Q: A phenylalanine projects from a strand of the target, nuclear pore complex protein Nup50, toward a 76-residue minibinder. How do the two proteins meet?

Target sequence: MEREETDEPPKVDVKEVKEDDAFYSKKCKLFYKKDSEFKEKGVGTLHLKKSNDDKVQLLIRADTNLGHILLNILLQASLHVSRLGKNNVMVVCVPNPPVDEKNPSSPVPLLIRVKTSEDADQLHQLLEEKKA

Starting binder: SEEEMLIALLSALIEFMQSVREMRRRQRYKKSYKSKNNGEFDFEDEDLFDEDMMREFRKVMREILRKIIKIRRKSQ

Predicted structure:
Amino acid sequence: MEREETDEPPKVDVKEVKEDDAFYSKKCKLFYKKDSEFKEKGVGTLHLKKSNDDKVQLLIRADTNLGHILLNILLQASLHVSRLGKNNVMVVCVPNPPVDEKNPSSPVPLLIRVKTSEDADQLHQLLEEKKA
Amino acid sequence: SEEEMLIALLSALIEFMQSVREMRRRQRYKKSYKSKNNGEFDFEDEDLFDEDMMREFRKVMREILRKIIKIRRKSQ
Repeated sequence: MEREETDEPPKVDVKEVKEDDAFYSKKCKLFYKKDSEFKEKGVGTLHLKKSNDDKVQLLIRADTNLGHILLNILLQASLHVSRLGKNNVMVVCVPNPPVDEKNPSSPVPLLIRVKTSEDADQLHQLLEEKKA
Repeated sequence: SEEEMLIALLSALIEFMQSVREMRRRQRYKKSYKSKNNGEFDFEDEDLFDEDMMREFRKVMREILRKIIKIRRKSQ
């Protein structure tokens, strides 16, 4: 069972594919629940970019030299997005990469924290518009 | 169906709420929500899921439930 791509995951230069196509980018922290704790998954940059057929990808890459992927999903109408607190946006999705090994296909809430409440409002509105 | 997805979403949020209750009980004096490192970009740190966020979370769950009810009324 072969796949055309099995190159090592980060394949190194993911940047050239995503950032040129991003129409929105914003620094953020991503939090997730692990066991009975909320943990910071990482600090990074959230990008929204069009893929084929006007679908929108939500991609968060860590702001480290490795640039590893913290979250990579397609926006769908079923995606729940809401504001929580001063500067957080909650999304409920099946995360990729998974954060819960026991239930990898179940939707879970993730928190995206941005710098200001105005940034959170902007992100929230944009996600609602583009998930349709 | 949209109804099925909303039910799954509500179920996920209910489980999440239960986990948050447990987290708050354990983290009365934790400092994990406090010492965050983001290099040159300093976010305003706030407690995760304080009383205001819990109230907002419950409001989200109620809104989802109302959507489910609305779908059922349209299908009658």

A: All the structures and binding outcomes here are computed predictions, not measurements. The binder's first helix lays Phe16, Val20 and Met23 against that phenylalanine, target Phe38. Binder Leu48 and Phe49 join them from a connecting loop, while the second helix covers target His80, Leu84 and Met90. Each variant is built on and compared with the working design, the best binder so far.

Q: Would you expect A12G, F41L and E44K together to destabilise the complex?

A: Yes, it is likely much less stable. Binder Ala12, Phe41 and Glu44 only graze target Pro107, Lys27 and Arg113, respectively, and the variant cannot be placed reliably. Glycine may loosen the first helix and lysine may repel target Arg113, but the effects cannot be separated.

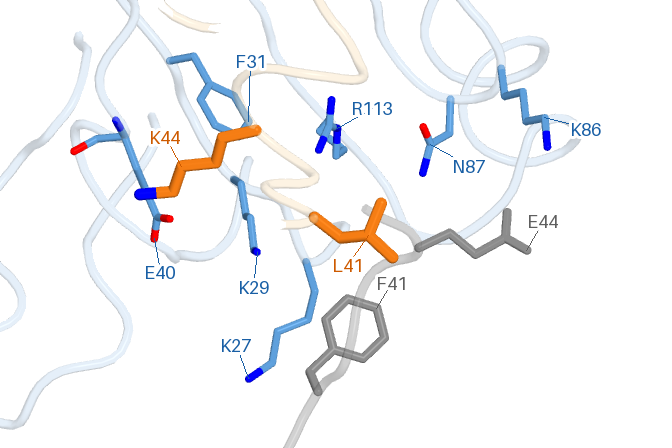
E44K and F41L are overlaid on the earlier pose, with old side chains gray, new ones orange, and target residues, including Lys27 and Arg113, blue. These views use one predicted model apiece and draw its polar contacts as dashes; some don't hold up in repeat predictions, and the text doesn't count them.

Q: Is the N38R, E46M variant a gain, a loss or neutral for binding?

A: A predicted loss. Neither binder loop residue, Asn38 or Glu46, holds a steady contact, and the variant's placement is uncertain, so contacts don't explain it. The added net positive charge may be unwelcome near target Lys86 and Arg113.

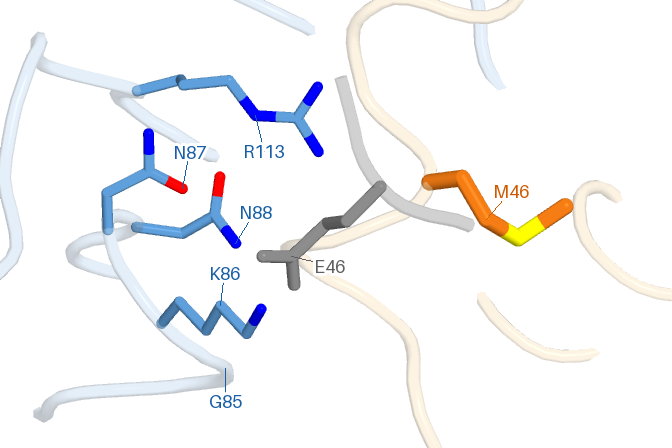
E46M is overlaid on the earlier pose near target Lys86, Asn87 and Arg113.

Q: Do V20E, F41V and F57Q reduce binding?

A: Yes, predicted binding falls. Binder Val20 rests on target Phe38, and binder Phe57 on target Leu84 and Met90. Polar replacements plausibly suit these greasy partners poorly, though no dependable pose emerges and the peripheral F41V could contribute.

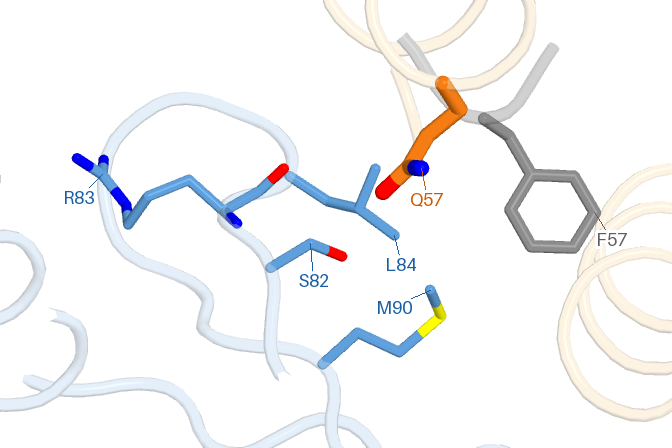
F57Q is superimposed on the earlier pose beside target Leu84 and Met90.

Q: Is the combination of V20M, F43Y and E46D expected to enhance or reduce affinity?

A: It is expected to reduce it. Binder Val20 touches target Phe38, binder Phe43 lies against target Cys28, Lys29 and Arg113, and binder Glu46 has no regular partner. The larger methionine or tyrosine might fit badly, but the new arrangement is too uncertain to tell.

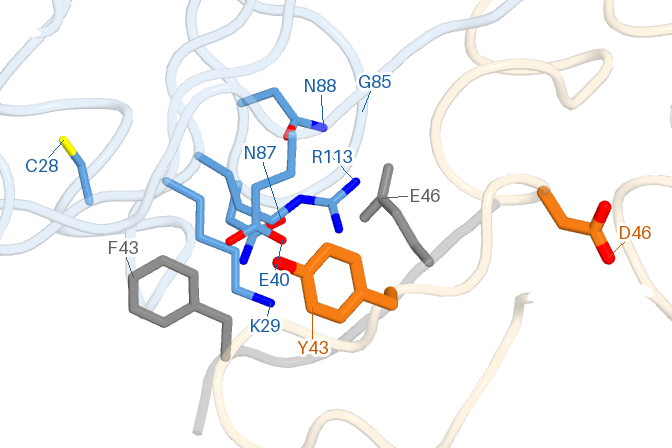
F43Y and E46D are overlaid on the earlier pose near target Cys28, Lys29 and Arg113.

Q: Is binding preserved, improved or reduced following F16W and K30R?

A: Reduced, in the prediction. Binder Phe16 fits against target Phe38 and Pro109, whereas binder Lys30 makes no lasting contact. Tryptophan's larger ring is the likelier cause, although it is not isolated and the variant has no clear docking position.

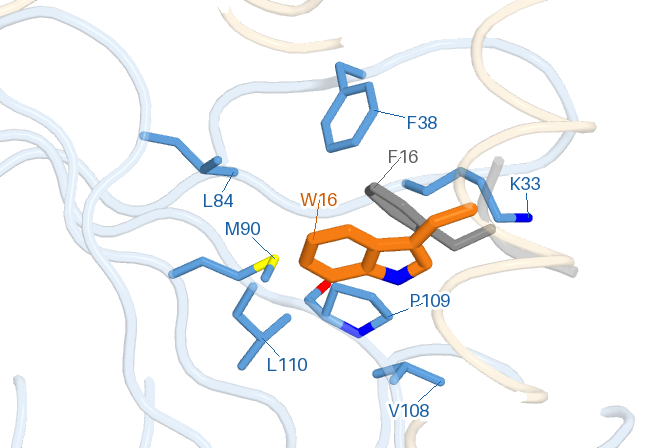
F16W is laid onto the earlier pose among target Lys33, Phe38, Met90 and Pro109.

Q: Would you expect F41Y with L48E to destabilise the complex?

A: Yes, it is likely destabilised, so the starting binder remains the working design. Binder Phe41 only brushes target Lys27, but binder Leu48 leans on target Phe31 and Phe38. Burying a carboxylate beside those rings could be costly, though there is no trustworthy pose to confirm it.

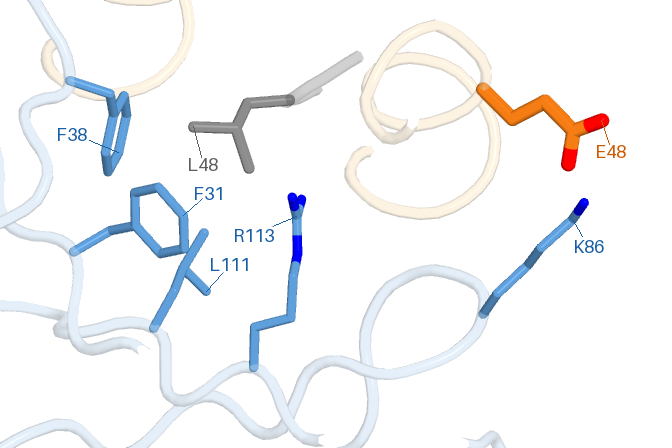
L48E is overlaid on the earlier pose beside target Phe31, Phe38 and Arg113.

Q: How would you label E56D: gain, loss or neutral?

A: A large predicted gain, and it enters the working design. On the binder's second helix, aspartate does what glutamate does, touching target Leu84 and hydrogen-bonding to the backbone of target Gly85. Elsewhere, binder Ala12 and Leu13 now reach target Pro109, and binder Phe16 reaches target Tyr32. Making the same bond with a shorter side chain may let the whole binder sit more snugly.

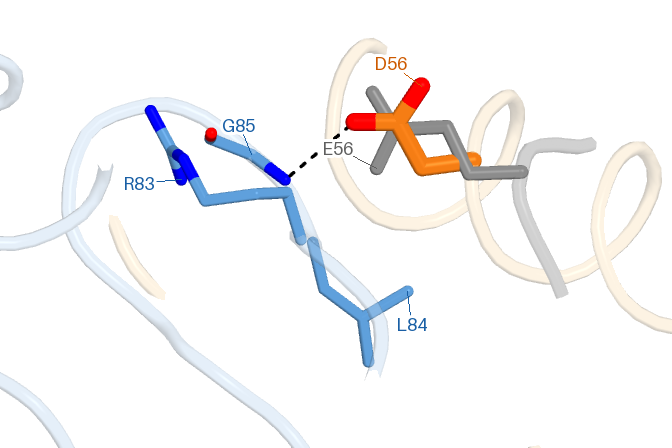
E56D is shown beside target Arg83, Leu84 and Gly85.

Q: Do D42E and L48Q reduce binding?

A: No, predicted binding holds about level, and neither is kept. Binder position 42 loses a faint touch on target Lys29, and glutamine gives up the leucine's packing against target Phe31, Phe38 and Arg113. Those loop contacts appear dispensable in this setting.

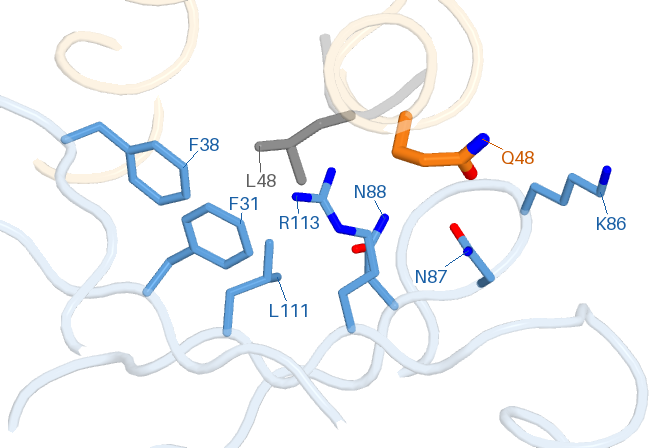
L48Q is shown with target Phe31, Phe38 and Arg113.

Q: Should R26E be affinity-enhancing or affinity-reducing?

A: It is expected to be strongly reducing. Neither side chain at this first-helix position steadily touches the target, so direct contacts offer no explanation. Binder Phe16 does lose target Tyr32, Met90 and Leu110. The charge reversal might shift the helix, perhaps through repulsion from target Glu37.

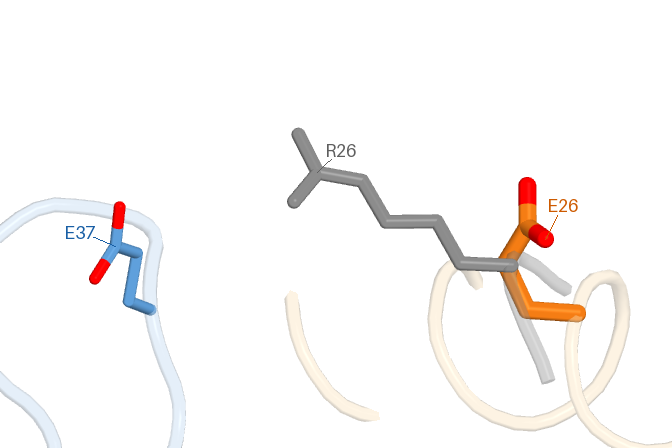
R26E is shown with target Glu37.

Q: Following L9E and I64Y, is binding preserved, improved or reduced?

A: Predicted binding improves, and both mutations are carried forward. Binder Glu9 keeps the leucine's contact with target Val92 and adds target Pro107, presumably through its methylene groups. On the second helix, Tyr64 reaches target His80, whereas isoleucine has no steady partner. Binder Val60 also gains target His80 and Met90. Ring-to-ring packing is a plausible benefit, but neither mutation can be credited alone.

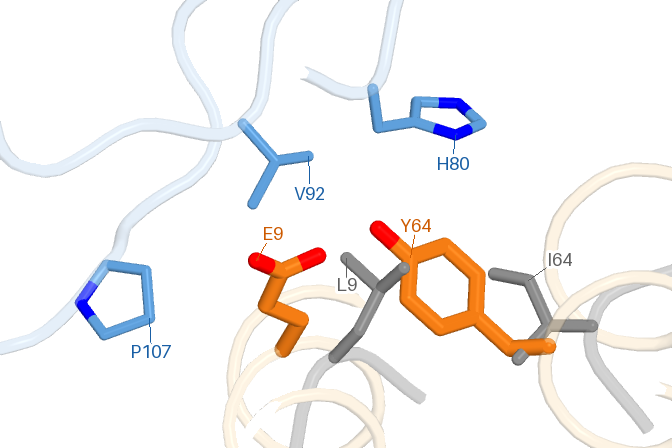
L9E and I64Y appear with target His80, Val92 and Pro107.

Q: Would S19A with E51D destabilise the complex?

A: No, stability likely stays about the same, and the working design is unchanged. Binder Ala19 retains the serine's contacts with target Lys33 and Glu37 but loses target Phe38, suggesting the hydroxyl adds little. Binder position 51 has no steady contact either way.

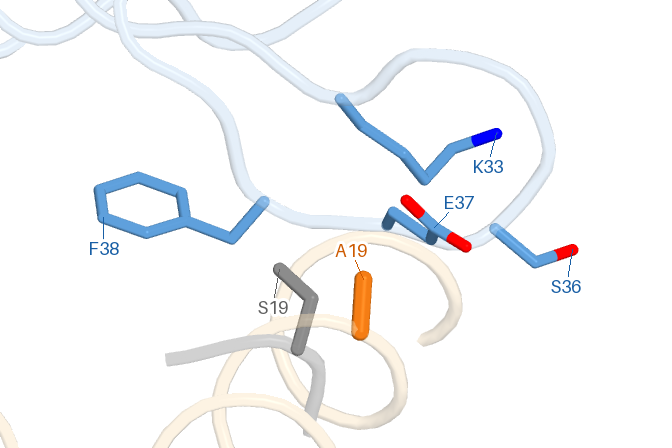
S19A is shown near target Lys33, Glu37 and Phe38.

Q: Is the S19A, V20I, D47E variant a gain, a loss or neutral?

A: A predicted gain, and all three join the working design. Binder Ile20 sits on target Phe38 as valine does, Ala19 behaves as before, and Glu47 in the binder's loop has no steady partner. Binder Phe49 gains target Leu84, and the backbone of binder Leu48 hydrogen-bonds to target Arg113, though that bond also appears in the preceding, neutral variant. Isoleucine's extra carbon may cover the target's ring better, but its contribution is not isolated.

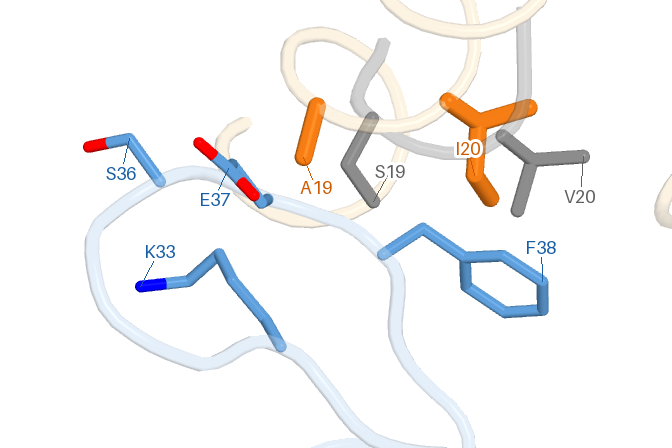
S19A and V20I appear beside target Lys33, Glu37 and Phe38.

Q: Does A12Y reduce binding?

A: Yes, modelled binding weakens. Binder Ala12 skims target Pro107, Val108 and Pro109. Tyrosine packs against the latter two and hydrogen-bonds to target Ser106, but binder Met5 and Ala8 lose target Ser78 and Pro107, and the bond to target Arg113 disappears. The bulky ring may win local contacts by levering other parts away.

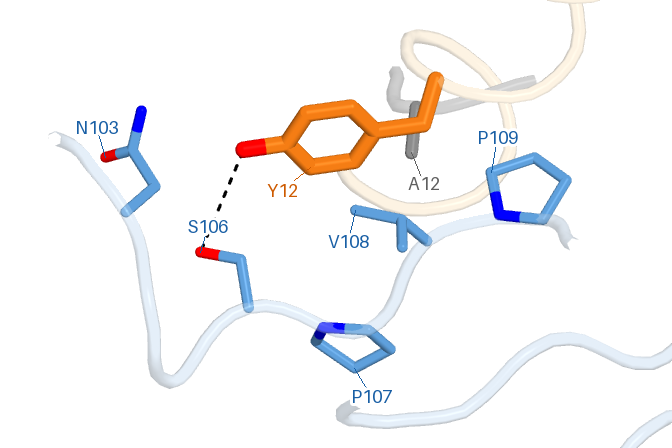
A12Y is shown against target Ser106, Pro107, Val108 and Pro109.

Q: Are L48Q, D52E and M53F together expected to enhance or reduce affinity?

A: They are expected to reduce it sharply, and the binder docks differently. Binder Gln48 loses the leucine's contacts with target Phe31, Phe38 and Arg113, and binder Glu52 loses a light touch on target Gly85. Phenylalanine at binder position 53 keeps target Leu84 and Leu111 but trades target Asn88 for Phe38 and Gly85. L48Q is tolerated earlier, so suspicion falls on the other mutations or the combination.

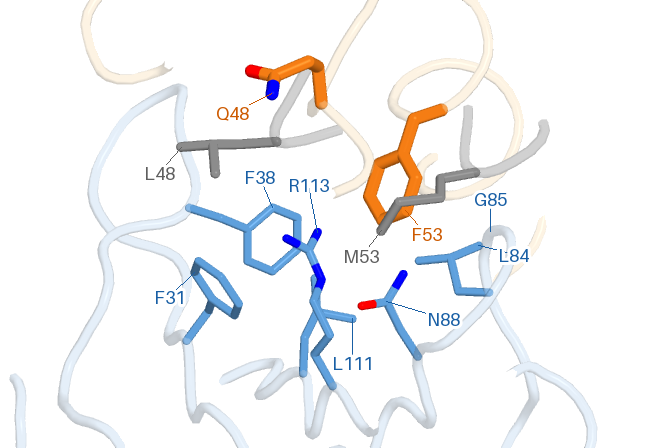
M53F and L48Q appear among target Phe31, Phe38, Leu84 and Leu111.

Q: Is binding preserved, improved or reduced with L48A, M53Y and V60Q?

A: Greatly reduced, by prediction, again with an altered pose. Binder Ala48 meets target Lys86 instead of the two phenylalanines. Binder Tyr53 hydrogen-bonds to the backbone of target Gly85 but leaves target Leu84 and Leu111, while binder Gln60 loses the valine's hold on target His80 and Met90. Giving up so much nonpolar packing at once probably outweighs the new bond.

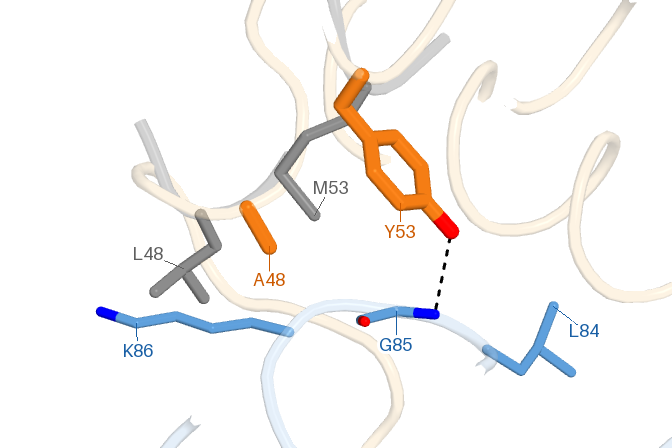
M53Y and L48A are shown near target Leu84, Gly85 and Lys86, with the old binder laid onto the new pose.

Q: Would you expect M5R to destabilise the complex?

A: No, stability is likely much the same, and the binder keeps Met5. Near the start of the first helix, arginine touches target Ser78 as methionine does and adds a hydrogen bond to its backbone. Competition from water may leave that bond worth little.

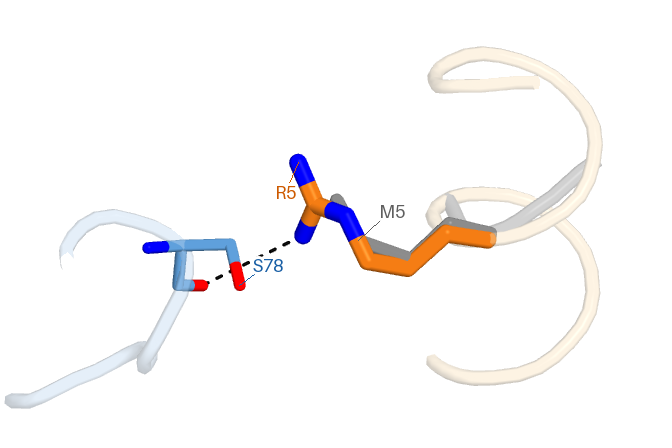
M5R is shown beside target Ser78.

Q: What label fits D52E with M53F: gain, loss or neutral?

A: A predicted loss. Binder Glu52 settles against target Gly85, and binder Phe53 keeps target Leu84 and Leu111 while exchanging target Asn88 for Gly85. The binder's loop loses both its bond to target Arg113 and the contact of its Phe49 with target Leu84. A rigid ring may fit less well than flexible methionine. The loss is milder than with L48Q included, so binder Leu48 may matter more once its neighbours change.

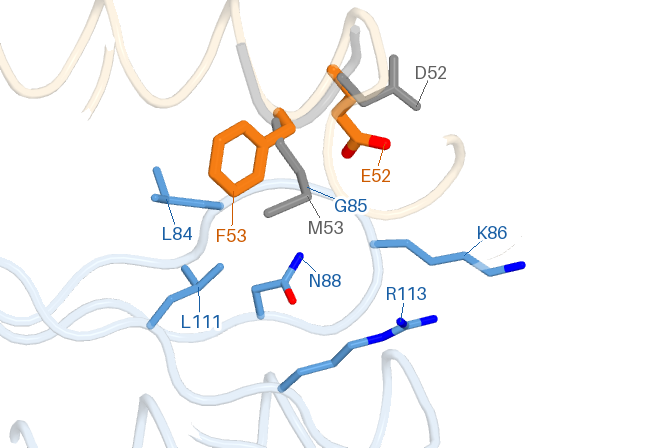
M53F and D52E appear with target Leu84, Gly85, Asn88 and Leu111.

Q: Do D42E and D52E reduce binding?

A: No, binding is predicted to hold, and neither is adopted. Binder position 42 has no steady contact before or after, while binder Glu52 rests on target Gly85, which aspartate only grazes. This tolerance points to M53F as the likely cause of the previous loss.

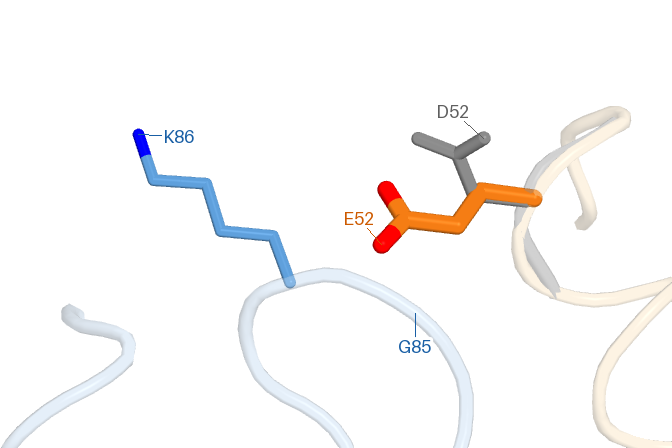
D52E is shown beside target Gly85 and Lys86.

Q: Which design comes out best overall?

A: The one carrying L9E, S19A, V20I, D47E, E56D and I64Y. It is predicted to bind far better than the start, with a confidently modelled interface.

Final sequence: SEEEMLIAELSALIEFMQAIREMRRRQRYKKSYKSKNNGEFDFEDEELFDEDMMRDFRKVMREYLRKIIKIRRKSQ

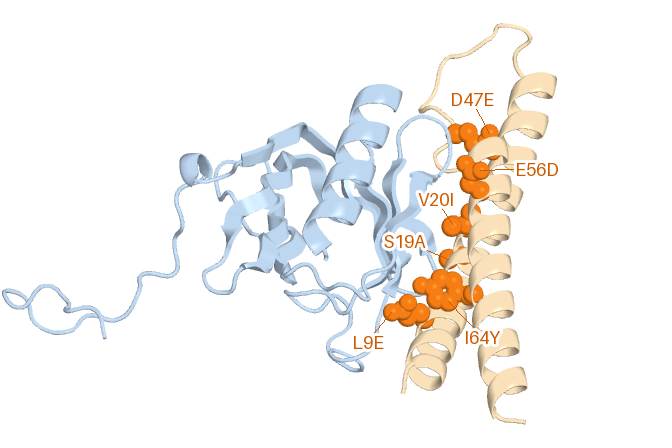
The whole final complex shows the target in pale blue and the binder in pale orange, with side chains that differ from the start as orange spheres.

Q: What does this target want from a binder?

A: The predictions favor nonpolar cover over two neighbouring patches. Around target Phe38, that comes from binder Phe16, Ile20, Met23, Phe49 and the sometimes dispensable Leu48. Across target Leu84, Met90 and Leu111, it comes from binder Leu13, flexible Met53, aromatic Phe57 and compact Val60.

At the rim, the clearest preference is a short aspartate at binder position 56, bonding to the backbone of target Gly85. Binder Tyr64 against target His80 is favored together with binder Glu9, and binder Glu15 forms a salt bridge with target Lys33. Alanine suits binder positions 12 and 19.

On the binder, the predictions argue against tyrosine at 12, glutamate in place of Arg26, and probably an aromatic ring at 53. Tryptophan at 16 and polar residues at 20, 57 or 60 also look risky, though they appear only alongside other mutations. Side chains that let both helices stay seated tend to fare better than those that add a local contact at the expense of packing elsewhere.